# Antibody swaps against KhpA

The target was the bacterial RNA-binding protein KhpA: MTEPSADVRVLIELIAKALVDAPDEVFVEQFDDGVIELEVAESDVGKVIGRQGRTARAFRSLLSAAGHRAHKRYTLEIIE

The starting antibody Fv, numbered sequentially along its heavy (H:) and light (L:) chains, was: VH: EVKLHQSGAELVNPGASVKISCKAPGYTSNKYIFEWVKQRPGHGLEWIGEIRPHKGKTNYNEKFKDKATFTADTSSNTAYMQLSSLTSDDSAVYYCAKGALFYWGQGTTVTVSS VL: DIELTQSPSSMYASLGERVTITCKASQDVLDELNWFQQKPGKSPKTLIYHAKWLDDGVPSRFSGSGSGQDYSLIISSLEFEDMGIYYCLQSLKKPWTFGGGTKLELK

All structures and effects described here came from computational prediction, not from measurement.

## H:Lys31 to Ser and H:Phe102 to Val

With H:Lys31 to Ser and H:Phe102 to Val, predicted binding deteriorated versus the reference, the best design so far and here the starting one. In CDR-H1, H:Lys31 had rested on target Phe31 and made a backbone hydrogen bond with target Asp32 (unprefixed residues always belong to the target). In CDR-H3, H:Phe102 had lain against Arg73. Both replacements offered less surface, but the variant could not be placed reliably on KhpA, so the cause remained uncertain.

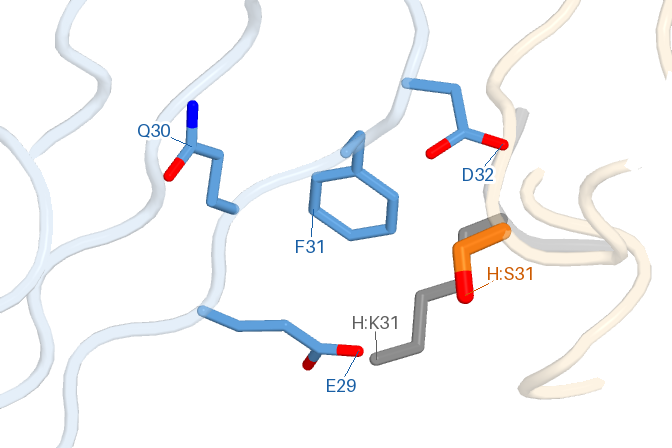
H:Lys31 to Ser near Glu29, Gln30, Phe31 and Asp32, with the old side chain gray, the new one orange and the target blue. Dashes in these pictures mark polar contacts in a single prediction; only those that persist from model to model count as bonds in the text.

## H:His54 to Tyr and H:Gly99 to Val

Modelling H:His54 to Tyr with H:Gly99 to Val suggested essentially unchanged binding. The CDR-H2 histidine had hydrogen-bonded to Glu29, which tyrosine only grazed. In CDR-H3, valine replaced glycine's backbone hydrogen bond to Asp33 with packing against Asp33 and Arg73. The backbone of H:Ile33 picked up a bond to Asp33, perhaps compensating.

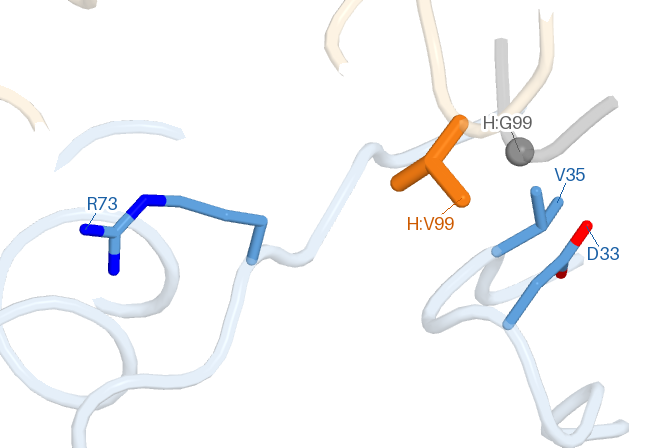
H:Gly99 to Val near Asp33, Val35 and Arg73.

## H:Phe102 to Trp

H:Phe102 to Trp was worth a look, because it hardly moved predicted binding. Tryptophan lay against Arg73 as phenylalanine had. Either aromatic ring can provide a flat surface for an arginine, and the larger one brought no evident advantage here.

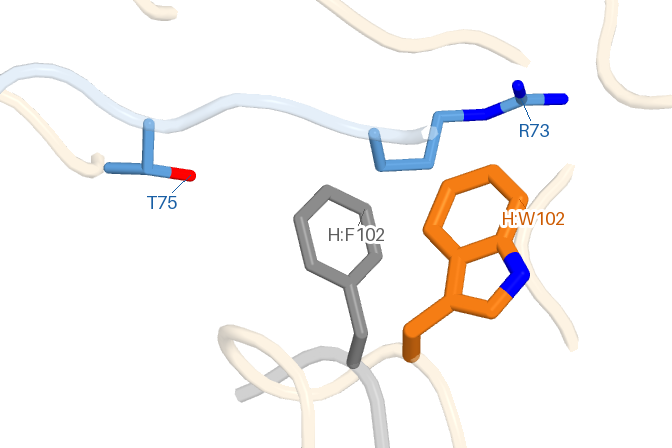
H:Phe102 to Trp near Arg73 and Thr75.

## H:Lys55 to Val and L:Glu32 to Trp

The predicted effect of H:Lys55 to Val with L:Glu32 to Trp was neutral. Valine gave up the CDR-H2 lysine's salt bridges to Glu29 and Glu37. In CDR-L1, tryptophan lost glutamate's salt bridge to Arg60 but still leaned on that residue and reached Leu76 and Ile78. New hydrophobic contact may have offset the lost charge pairs.

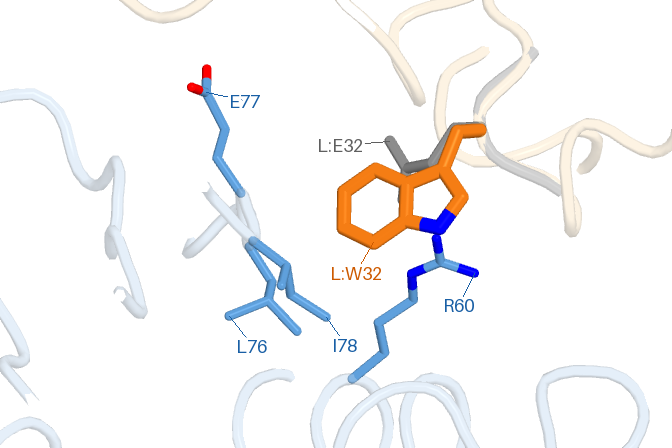
L:Glu32 to Trp near Arg60, Leu76, Glu77 and Ile78, with the old binder overlaid on the new pose.

## H:Tyr32 to Lys

For H:Tyr32 to Lys, the prediction was improved binding. This CDR-H1 tyrosine had only brushed Phe31 and Asp33, whereas lysine formed a salt bridge with Asp32. H:Lys98 also paired with Asp32, while H:Ser29 lost its hydrogen bond there. A positive charge probably suited this acidic loop better than a loosely engaged ring. The variant became the reference.

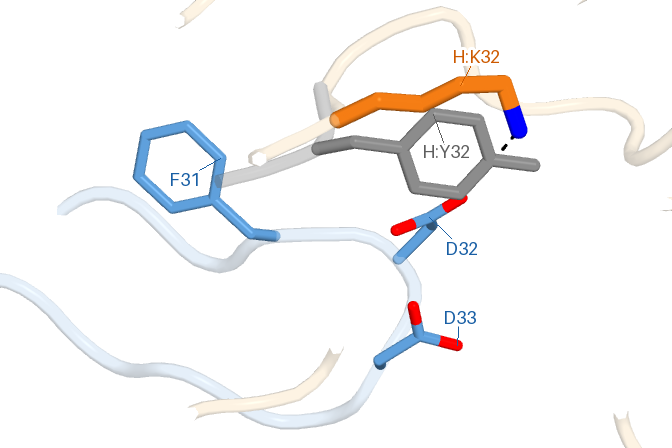
H:Tyr32 to Lys near Phe31, Asp32 and Asp33.

## H:Ala100 to Pro

With H:Ala100 to Pro, predicted binding held steady. In the reference, this CDR-H3 alanine made only glancing contact with Val35 and Thr75. Proline settled against Thr75, but the closer fit apparently added little, and alanine stayed.

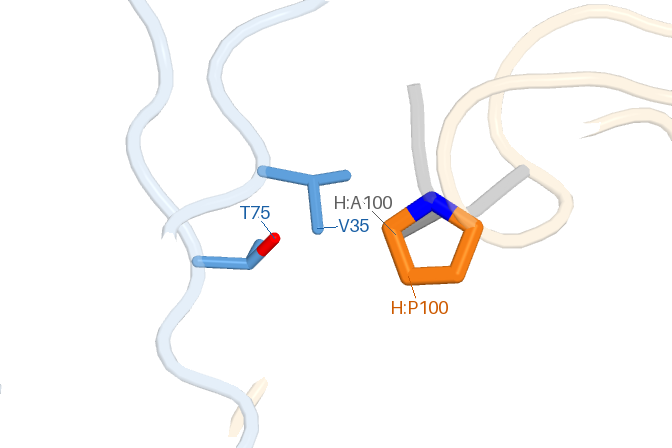
H:Ala100 to Pro near Val35 and Thr75.

## H:Tyr27 to Asp and H:Gly99 to Phe

Modelling H:Tyr27 to Asp with H:Gly99 to Phe suggested little change in binding. Neither residue at H:27, in CDR-H1, engaged the target. Where glycine had skimmed Asp33 and Val35, phenylalanine spread over Asp32, Gly34, Val35 and Arg73. However, the salt bridges from H:Lys32 to Asp32 and from H:Lys98 to Asp33 disappeared, so packing seemed to come at the expense of charge pairing.

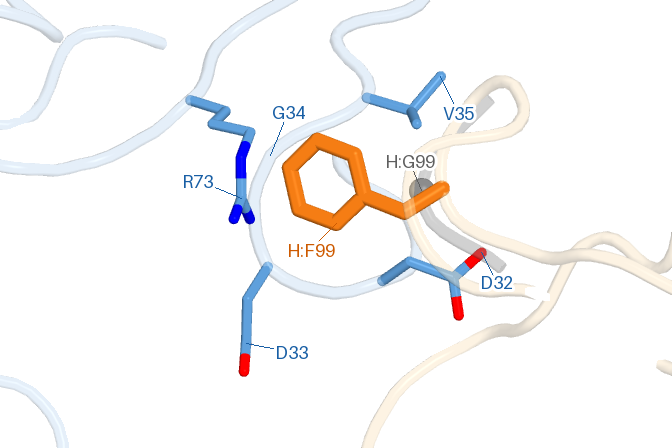
H:Gly99 to Phe near Asp32, Asp33, Gly34, Val35 and Arg73.

## H:Gly99 to Glu and H:Phe102 to Asn

H:Gly99 to Glu with H:Phe102 to Asn was of interest because it left predicted binding about level. Glutamate pressed against Asp32, and the same lysine salt bridges were lost as in the previous variant. Asparagine kept the packing on Arg73 and added a hydrogen bond to it, suggesting that H:102 did not strictly need a ring.

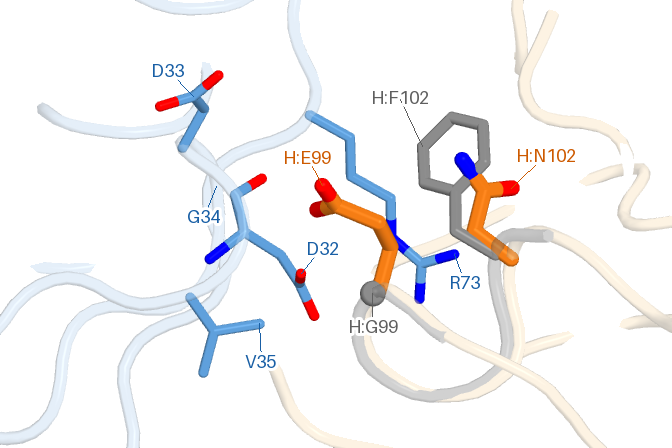
H:Gly99 to Glu and H:Phe102 to Asn near Asp32, Asp33, Gly34, Val35 and Arg73.

## H:His54 to Tyr and H:Lys98 to Asn

Judged against the reference, the computed effect of H:His54 to Tyr with H:Lys98 to Asn was neutral. Tyrosine gave up histidine's contacts with Phe31 and all but left Glu29. In CDR-H3, asparagine still touched Asp33 but lacked lysine's salt bridges to Asp32 and Asp33. A restored hydrogen bond from H:Ser29 to Asp32, and H:Lys55 settling on Phe31, may have cushioned these losses.

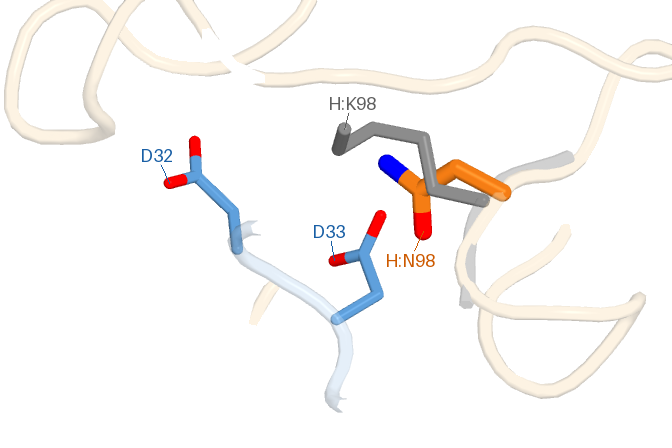
H:Lys98 to Asn near Asp32 and Asp33.

## H:Thr58 to Ile and H:Phe102 to Trp

For H:Thr58 to Ile with H:Phe102 to Trp, the prediction was stronger binding, and both were carried forward. Neither residue at H:58, in CDR-H2, held a contact with KhpA, and tryptophan simply took over the place against Arg73. Farther away, L:Asp56 gained a hydrogen bond to His71 while other contacts shifted. Tryptophan alone had been neutral in an earlier background, and the contacts did not reveal which swap mattered now.

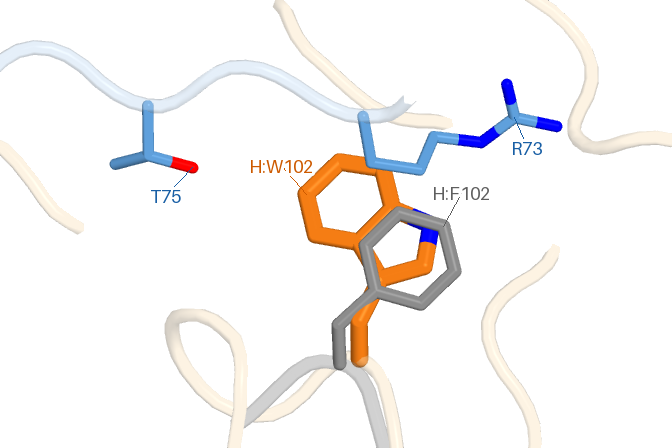
H:Phe102 to Trp near Arg73 and Thr75.

## L:Asp31 to Arg

With L:Asp31 to Arg, predicted binding deteriorated. The CDR-L1 aspartate had formed a salt bridge with Arg57, on a target helix. Arginine put a positive charge beside that same residue, most likely turning attraction into repulsion. Aspartate was kept.

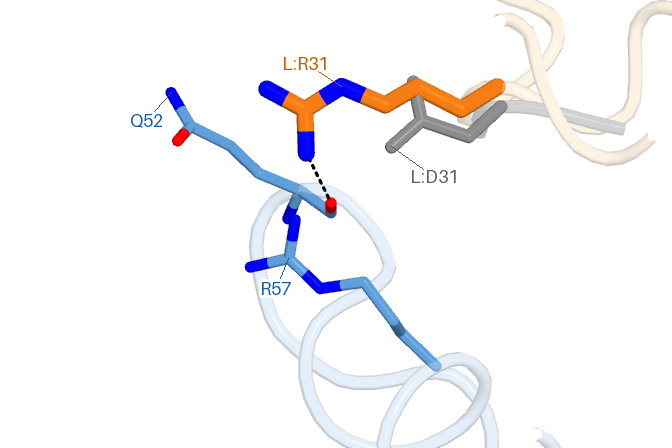
L:Asp31 to Arg near Gln52 and Arg57, with the old binder overlaid on the new pose.

## H:Ser29 to Met

Modelling H:Ser29 to Met suggested poorer binding. Both side chains made only marginal contact with Asp32 from CDR-H1. Elsewhere, H:Lys98 lost its salt bridge to Asp32, and L:Asp28 replaced L:Asp31 as the partner of Arg57. The longer, nonpolar side chain may have unsettled the charge network, although its own contacts did not explain the decline.

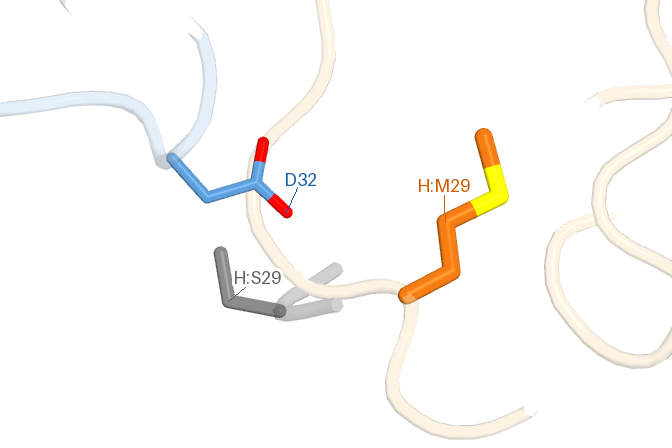
H:Ser29 to Met near Asp32.

## L:Leu54 to Pro

L:Leu54 to Pro merited attention because it scarcely shifted predicted binding. The CDR-L2 leucine had just reached His68, and proline made no lasting contact. Nearby, L:His50 exchanged its packing on Arg60 and Ser64 for a hydrogen bond to Ser64. Leucine apparently contributed little.

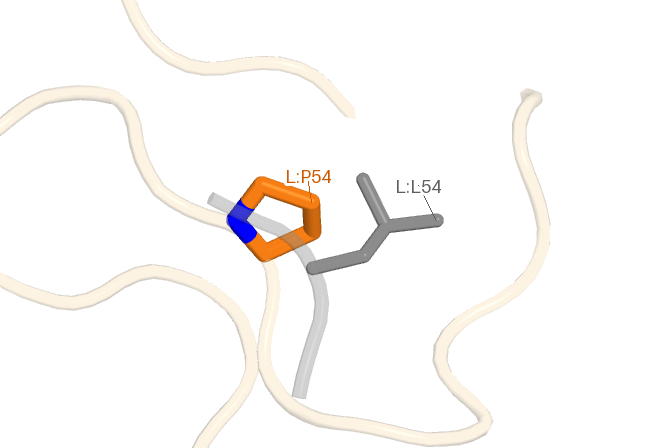
L:Leu54 to Pro, with no target residue close enough to draw.

## L:Leu54 to Asp

The predicted effect of L:Leu54 to Asp was neutral. Aspartate formed a hydrogen bond to His68, and L:His50 rearranged as it had with proline. An exposed hydrogen bond competes with water, which may explain why this one brought no clear gain. Leucine remained.

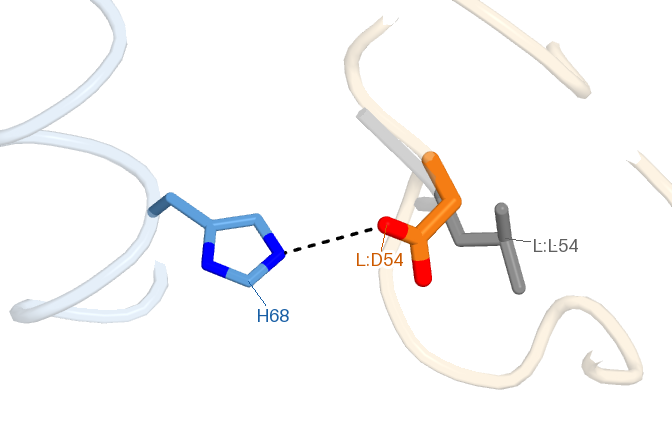
L:Leu54 to Asp near His68.

## H:Arg52 to Lys

For H:Arg52 to Lys, the prediction was essentially unchanged binding. The CDR-H2 arginine had rested on Phe31 while bridging to Glu37 and Glu77. Lysine preserved the Phe31 and Glu37 contacts but not the one with Glu77, which therefore looked dispensable while the positive charge remained.

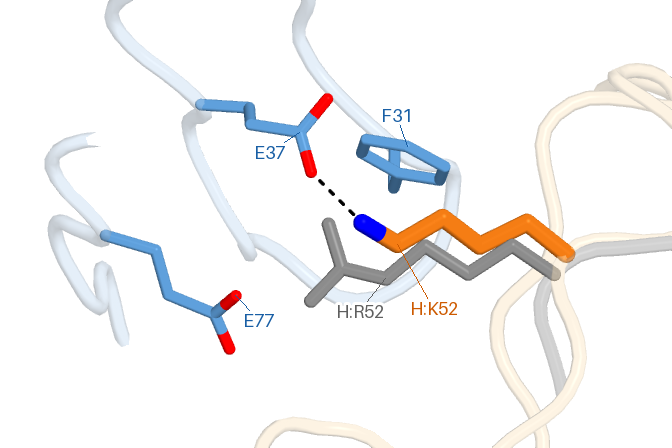
H:Arg52 to Lys near Phe31, Glu37 and Glu77.

## L:Ser91 to Val

With L:Ser91 to Val, predicted binding improved greatly, making this the new reference. The CDR-L3 serine had no persistent target contact, and valine only grazed Thr75. Most changes lay elsewhere: L:Asp28 paired with Arg57, L:Leu30 moved from Gly53 to Arg60, and L:Tyr49 packed against His68. Valine may have helped seat the light chain on the helical surface, since its direct contact seemed too slight to explain the gain.

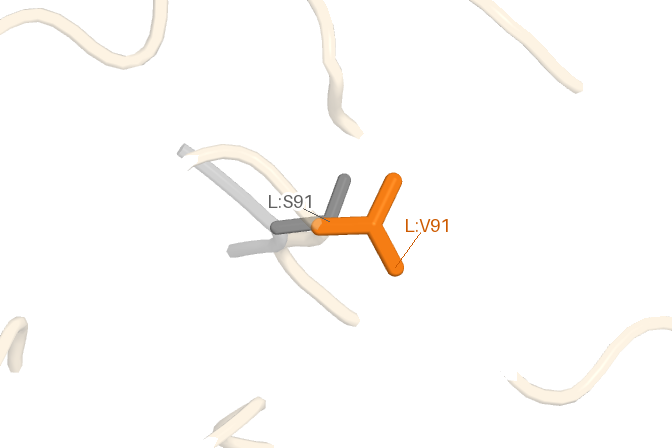
L:Ser91 to Val, with no target residue close enough to draw.

## H:Arg52 to Leu and L:Leu30 to Phe

Modelling H:Arg52 to Leu with L:Leu30 to Phe suggested much poorer binding. Leucine at H:52 still touched Phe31 but, unlike lysine earlier, kept no salt bridge to the glutamates. In CDR-L1, phenylalanine lay against Gln52, Gly53 and Arg57 instead of Arg60, and L:Leu92 also lost Arg60. The missing charge, the altered packing or both could have been responsible.

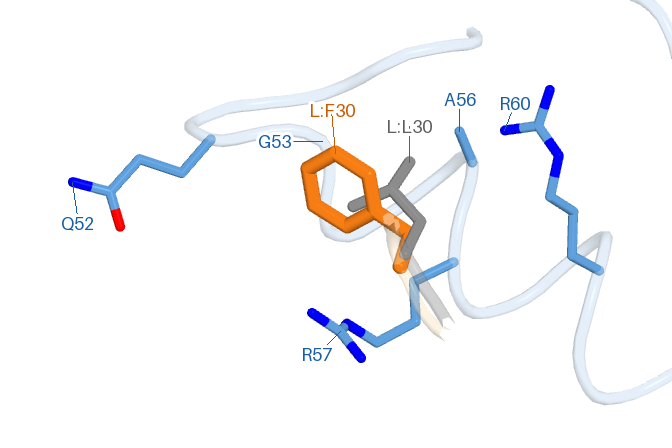
L:Leu30 to Phe near Gln52, Gly53, Ala56, Arg57 and Arg60.

## H:Trp102 to Phe and L:Val29 to Thr

H:Trp102 to Phe with L:Val29 to Thr was worth a look, because it improved predicted binding. The restored phenylalanine lay against Arg73 just as tryptophan had. Neither residue at L:29, in CDR-L1, engaged the target, but neighboring L:Leu30 gained contact with Arg57. A small adjustment of that loop was plausible, though neither swap could be credited alone. Both were kept.

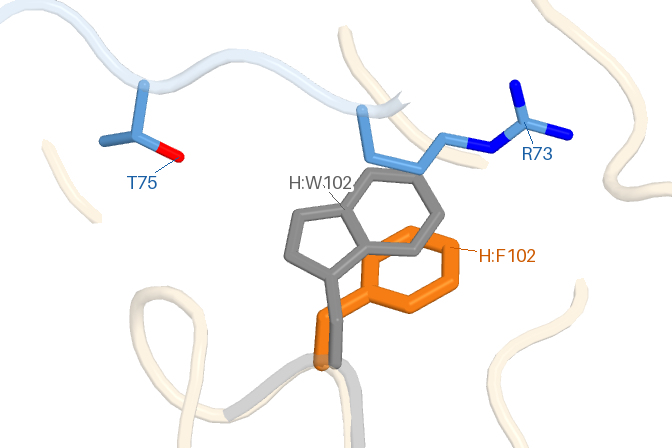
H:Trp102 to Phe near Arg73 and Thr75.

## The final design

That last variant was the best overall and was predicted to bind far better than the start. It carried H:Tyr32 to Lys, H:Thr58 to Ile, L:Val29 to Thr and L:Ser91 to Val.

Its sequence was: VH: EVKLHQSGAELVNPGASVKISCKAPGYTSNKKIFEWVKQRPGHGLEWIGEIRPHKGKINYNEKFKDKATFTADTSSNTAYMQLSSLTSDDSAVYYCAKGALFYWGQGTTVTVSS VL: DIELTQSPSSMYASLGERVTITCKASQDTLDELNWFQQKPGKSPKTLIYHAKWLDDGVPSRFSGSGSGQDYSLIISSLEFEDMGIYYCLQVLKKPWTFGGGTKLELK

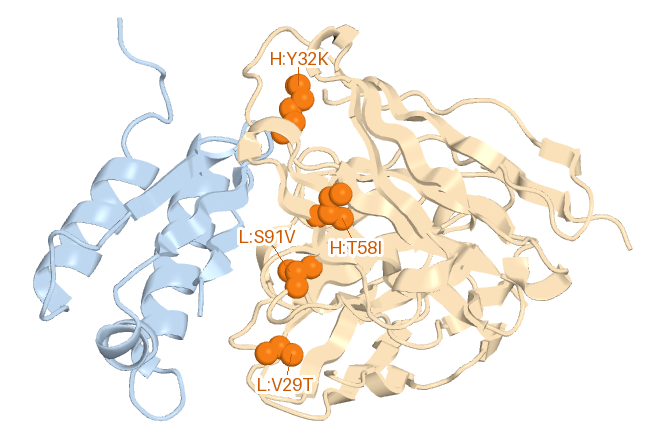
The final complex, with KhpA pale blue, the binder pale orange and side chains that differ from the start as orange spheres.

## What KhpA wants from a binder

The predictions favored positive heavy-chain residues facing the target's acidic strands and loop. H:Lys32 and H:Lys98 met Asp32, with the latter also reaching Asp33, while H:Lys31, H:Arg52 and H:Lys55 served Glu29, Glu37 and Glu77 between them and packed around Phe31 alongside H:Ile33. Of these, lysine at H:32 had the clearest support, and H:52 accepted either arginine or lysine.

On the helical side, they favored the opposite charge: L:Asp28 and L:Asp31 at Arg57, and L:Glu32 at Arg60. L:Leu30 packed against those arginines, and L:Trp53 covered Ser64, Ala65 and His68. Arg73 was met by the rings of H:Phe102 and L:Tyr49 and the charges of L:Asp55 and L:Asp56. Valine was strongly preferred to serine at L:91, despite little direct contact.

The predictions argued against arginine at L:31 and methionine at H:29. They also disfavored shrinking H:31 and H:102 together, and combining leucine at H:52 with phenylalanine at L:30. Extra contacts at H:99, H:100 or L:54 brought no clear predicted benefit, so a new contact was best judged by what happened to the rest of the interface.